# Mutations at a nanobody interface with the lipoprotein Blc

## The starting complex

The starting design is a 124-residue nanobody directed at Blc, an outer membrane lipoprotein from Gammaproteobacteria. All structures and binding effects described here come from computation, and none has been measured at the bench.

Target sequence: MKKWLLAVICSGVLAACTGVPEGVTVVKPFDLPSYLGTWHEVARLDHRFERGLTQVSAEYSLNADGTVKVLNRGYSEAESEWQEAEGVAKFVDTPDQGRLKVSFFGPFYGAYNIVKLTPDYSMALVVGPDLSYGWLLARSKTPNAVQCQQFYQAAEELGIASKDWIQLISCQDEASSGGKSTTTS

Starting nanobody: QVKLEESGGGLVQAGGSLRLSCAASERSLNVLPMAWFRQAPGAEREFVAVINWDGDITYYADSVKGRFTISRDNAKVTVYLQMNNLKREDTAVYFCAVKTWSPVSDPNAKSTYWGQGTQVTVSS

Both chains are numbered sequentially, without an antibody numbering scheme. Target residues are labelled "Blc", and all others belong to the nanobody.

In CDR3, Trp101 lies among Blc Phe49, Leu53 and neighbouring strand residues, while Ser102 and Val104 pair backbone to backbone with Blc Glu84 and Trp82. Framework and CDR residues together cover an aromatic loop bearing Blc Phe104, Phe105 and Phe108. Each mutant is compared with its parent, the best design at that point.

## CDR1 and the CDR3 backbone pairing

The first mutant combines L32I and S102T. Leu32 only grazes Blc Phe49, and Ser102 bonds to Blc Glu84 through its backbone. The mutant is predicted to bind much more tightly and becomes the parent. Ile32 packs against Blc Phe49 and Phe104, and Thr102 adds a hydrogen bond to the Blc Glu84 backbone. Elsewhere, Asn30, Asn52 and Asp54 gain hydrogen bonds to Blc Arg51, Tyr133 and His47, respectively, while Val31 and Lys99 each give up a contact. Better packing and a strand-favouring threonine may both help, but their shares cannot be separated.

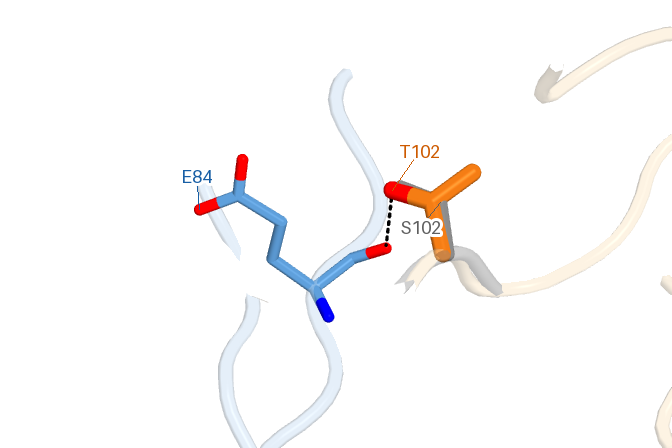
S102T beside Blc Glu84, with the old side chain in gray, the new one in orange and the target in blue. These views use one predicted model apiece and draw its polar contacts as dashes; the description keeps to bonds found in a majority of the models.

I32M replaces the isoleucine touching Blc Phe49 and Phe104. The ranking hardly moves, and Ile32 stays. Methionine retains only Blc Phe49, suggesting that the second contact is not essential.

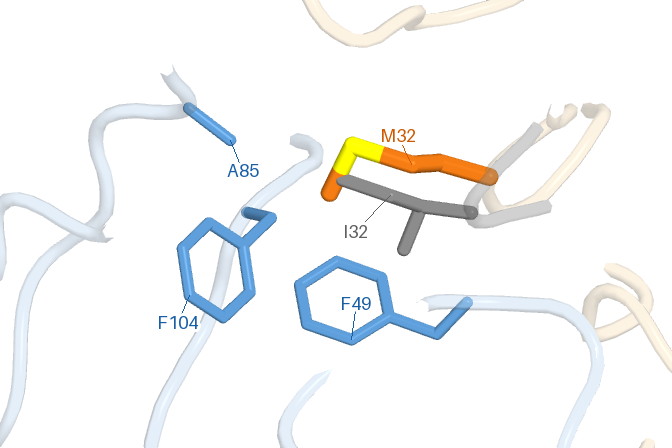
I32M with Blc Phe49, Ala85 and Phe104.

## CDR2 and CDR3 along the strand and aromatic loop

Y59I and V104W are introduced together. Tyr59 rests on Blc Leu14 and Phe108, and Val104 packs against Blc Arg73 and Trp82 through Glu84. This mutant comes out far behind in the prediction and is dropped. It has no reliable modelled pose. A bulky indole could crowd the strand pairing, although the loss of the ring at 59 may also matter.

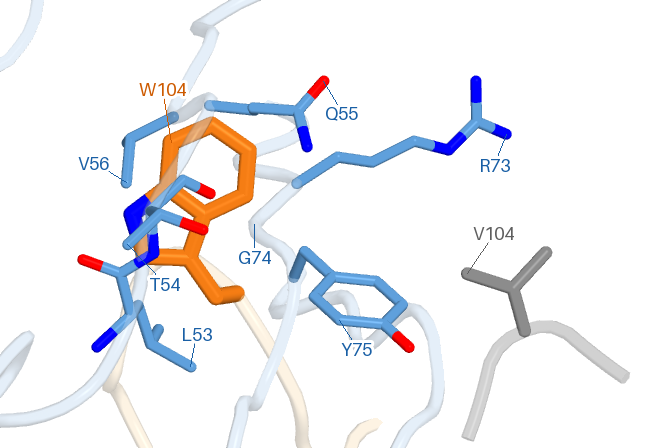
V104W, laid onto the parent's pose, near Blc Leu53, Val56, Arg73 and Tyr75.

W101H and T102K alter the tryptophan nestled among Blc Phe49, Leu53 and Ala85 and the threonine bonded to Blc Glu84. Predicted binding is much weaker, so the parent stands. The mutant cannot be placed with confidence. Histidine probably fills the tryptophan's space poorly, but lysine could share the blame.

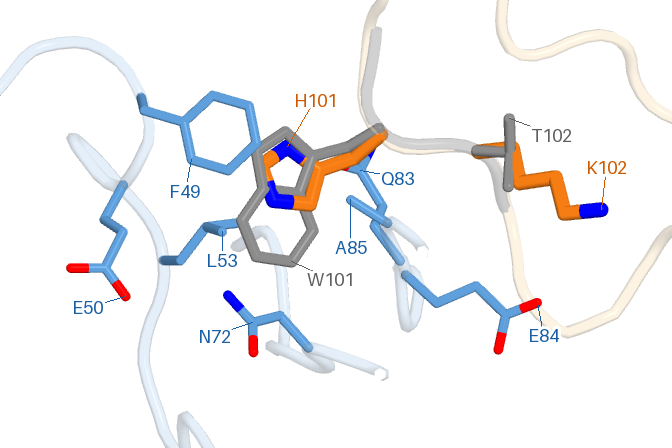
W101H and T102K with Blc Phe49, Leu53, Asn72, Gln83 and Glu84.

V98M lengthens a CDR3 residue that just brushes Blc Phe105. The mutant ranks level with the parent and is not kept. Met98 finds no lasting contact, so the position seems peripheral, although Lys99 regains a hydrogen bond to the Blc Glu86 backbone.

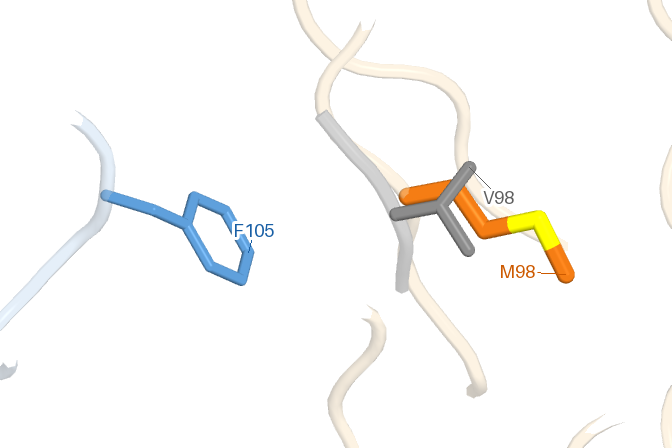
V98M near Blc Phe105.

T112D puts a charge on another CDR3 residue at the fringe of Blc Phe105. Predicted binding is essentially unchanged, and Thr112 remains. The aspartate does not consistently reach the target, which probably explains why it is tolerated.

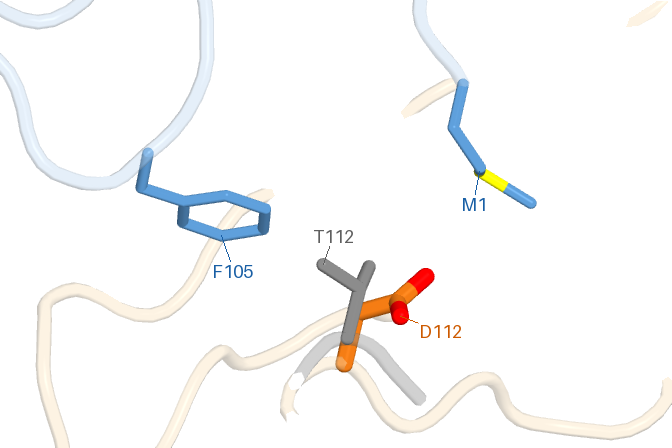
T112D with Blc Met1 and Phe105.

Y59F removes the hydroxyl from the ring lying on Blc Leu14 and Phe108. The prediction does not separate mutant from parent, and tyrosine is retained. Phe59 packs on Blc Pro107 instead, so the hydroxyl appears dispensable.

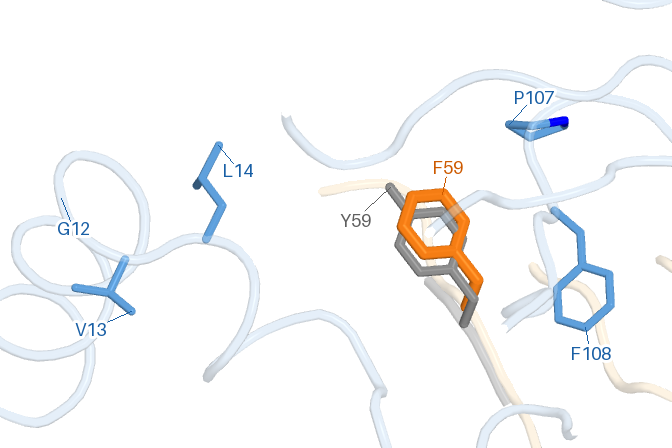
Y59F with Blc Leu14, Pro107 and Phe108.

I57T makes a smaller, more polar residue of the CDR2 isoleucine that touches Blc Cys17, Phe108 and Pro129. This mutant is predicted to bind more weakly and is set aside. Thr57 keeps only Blc Phe108, and the pose shifts. Val31 and Asn52 pick up packing contacts, but the Asn30 and Asn52 hydrogen bonds disappear, as does the contact of Ile32 with Blc Phe104. A larger nonpolar side chain here probably helps to seat the nanobody.

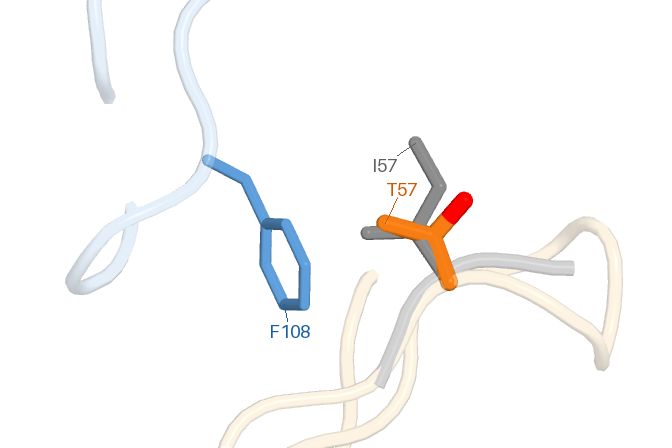
I57T near Blc Phe108, with the parent laid onto the new pose.

T102D changes the threonine that hydrogen-bonds to the backbone of Blc Glu84. The mutant ranks far lower and is discarded. No dependable pose emerges. A carboxylate would plausibly be repelled by Blc Glu84 and nearby Glu81, and aspartate also suits strand conformations poorly.

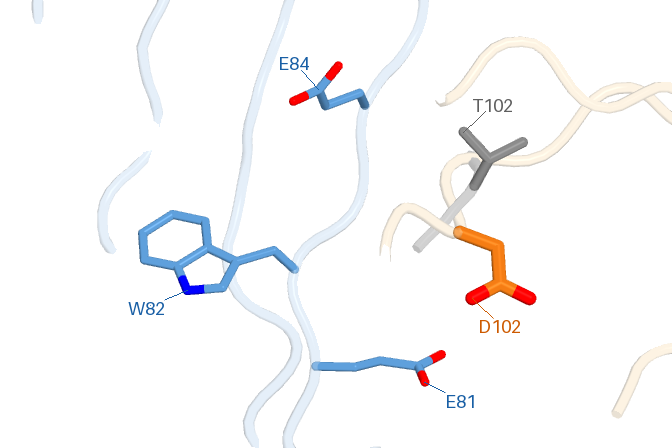
T102D with Blc Glu81, Trp82 and Glu84.

W101F and V104S shrink both side chains that pack on Blc Arg73, Gln83 and Glu84; Trp101 also hydrogen-bonds to the Blc Phe49 backbone. The pair falls far behind in the prediction and is not carried forward. Again the pose is uncertain. Phenylalanine lacks the indole NH donor and serine offers little nonpolar surface, so either could be responsible.

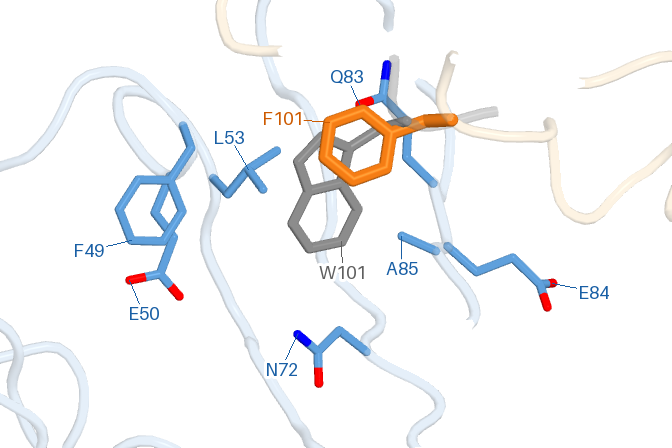
W101F with Blc Phe49, Leu53, Asn72 and Ala85.

## CDR2 and CDR1 against the target loops

W53Y exchanges the CDR2 aromatic residue lying on Blc Arg48 and Phe49. The two designs rank about equally, and Trp53 stays. Tyrosine keeps both contacts and also reaches Blc His47 and Tyr133, suggesting that either ring serves here.

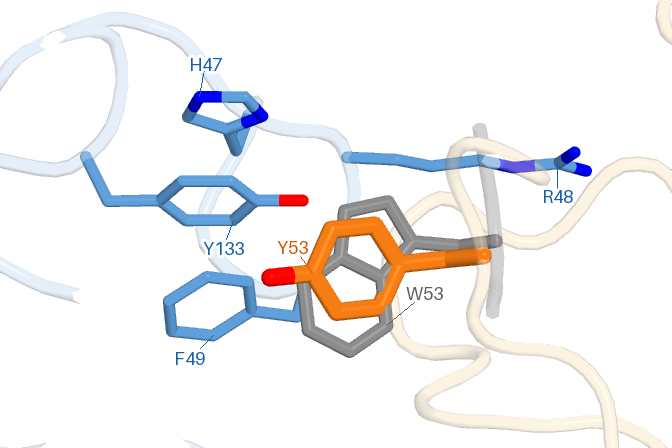
W53Y with Blc His47, Arg48, Phe49 and Tyr133.

T58V alters a residue with no persistent target contact. There is no appreciable change in predicted binding, so the parent is kept. Val58 merely skims Blc Ala7, probably too lightly to matter.

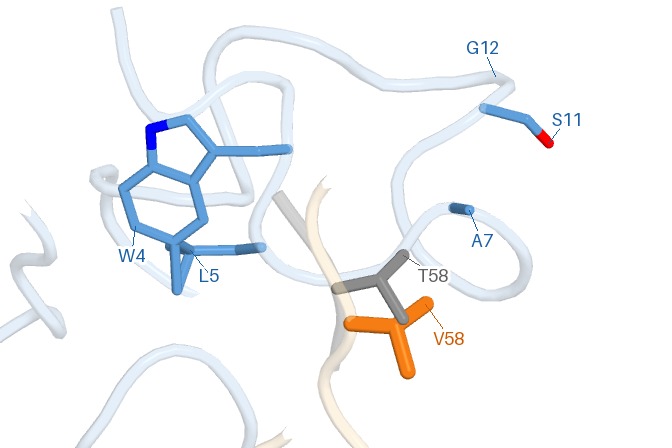
T58V near Blc Trp4, Leu5 and Ala7.

P33Y replaces the CDR1 proline that sits on Blc Phe105. The mutant ranks higher and takes over as parent. Tyr33 touches the same residue, and Asp54 now packs against Blc Arg48. A larger side chain may cover the phenyl ring better, though the contacts alone do not establish this.

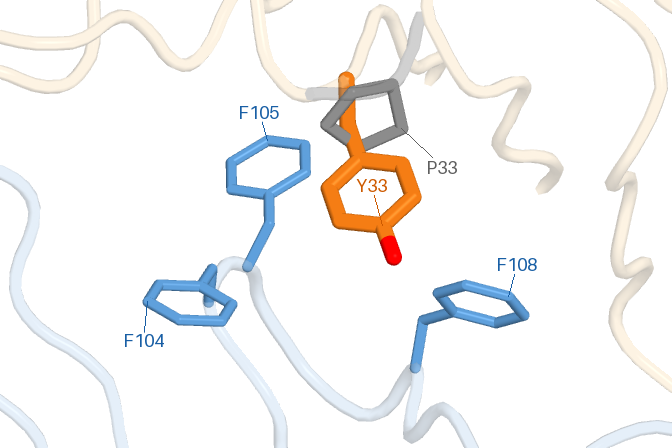
P33Y with Blc Phe104, Phe105 and Phe108.

Y33W with D54G enlarges the ring on Blc Phe105 and removes an aspartate hydrogen-bonded to Blc His47 and the Blc Arg48 backbone. This combination is predicted to bind much more weakly and is abandoned. Trp33 still meets Blc Phe105, whereas Gly54 scarcely reaches Blc His47 and Tyr133. Thr112 loses Blc Phe105, while Ile57 and Trp101 gain contacts with Blc Pro129 and Glu50, respectively. The missing aspartate bonds are a likely cause, but the tryptophan's bulk cannot be excluded.

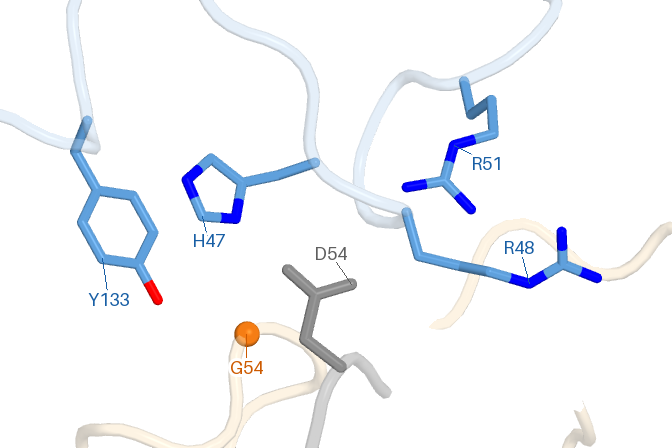
D54G with Blc His47, Arg48, Arg51 and Tyr133.

## CDR3 and CDR1 beside Blc Gln83 and Glu84

T102I removes the hydroxyl from the threonine bonded to Blc Glu84. The mutant ties with its parent in the prediction, and Thr102 remains. Isoleucine preserves the backbone pairing and trades the additional hydrogen bond for packing on Blc Glu84, while Val50 gains contact with Blc Phe105. An uncharged, β-branched side chain seems sufficient.

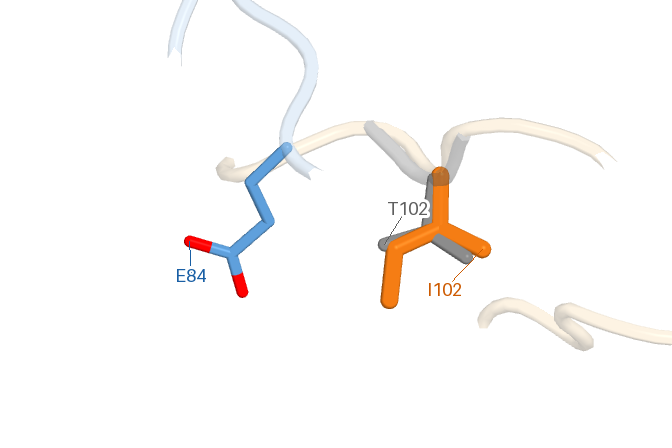
T102I beside Blc Glu84.

N30R is paired with Y33L. In this parent, Asn30 only lightly touches Blc Arg51, Leu53 and Gln83, and Tyr33 rests on Blc Phe105. The mutant comes out ahead in the prediction and is adopted. Arg30 hydrogen-bonds to Blc Gln83 and the Blc Arg51 backbone and packs on Blc Leu53. Leu33 contacts both Blc Phe105 and Phe108, and the backbone of framework Asn74 bonds to Blc Arg48. Arginine's reach and leucine's fit may both contribute, as neither is tested alone.

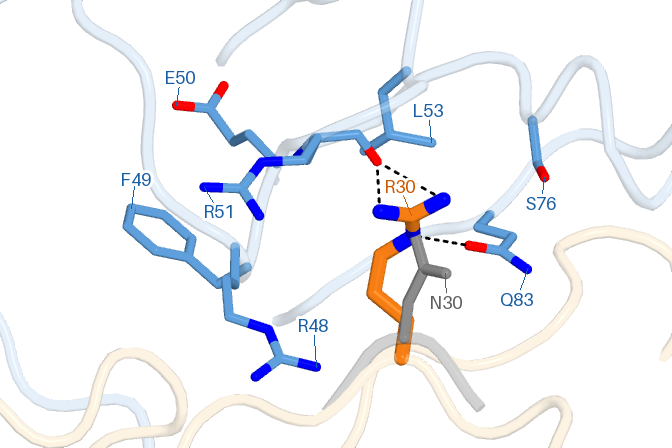
N30R with Blc Arg51, Leu53, Ser76 and Gln83.

## The final complex

The best design carries N30R, L32I, P33L and S102T. It has a confidently modelled interface and is predicted to bind much more tightly than the starting nanobody.

Final nanobody: QVKLEESGGGLVQAGGSLRLSCAASERSLRVILMAWFRQAPGAEREFVAVINWDGDITYYADSVKGRFTISRDNAKVTVYLQMNNLKREDTAVYFCAVKTWTPVSDPNAKSTYWGQGTQVTVSS

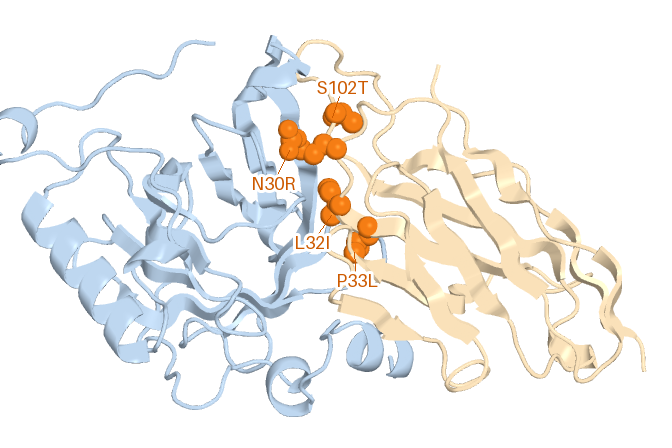
The final complex, with Blc in pale blue, the nanobody in pale orange and the side chains that differ from the start as orange spheres.

## What the predictions favor against Blc

The predictions favor a CDR3 that pairs with the Blc strand from Trp82 to Glu84, with tryptophan at 101, an uncharged threonine or isoleucine at 102, and valine at 104. Aspartate at 102 should be avoided. Replacing Trp101 or Val104 looks risky, although both are changed only in double mutants.

The Blc phenylalanines favor nonpolar partners: isoleucine or methionine at 32, and leucine or tyrosine at 33, supported by framework Phe37 and Phe47. Position 57 prefers isoleucine to the smaller, polar threonine, while the rings tested at 53 and 59 are interchangeable.

Around Blc His47, Arg48 and Arg51, the favored design supplies hydrogen bonds from Asp54 and the long side chain of Arg30, though the evidence for both also comes from double mutants. The substitutions tried at the marginal positions 58, 98 and 112 offer no predicted gain.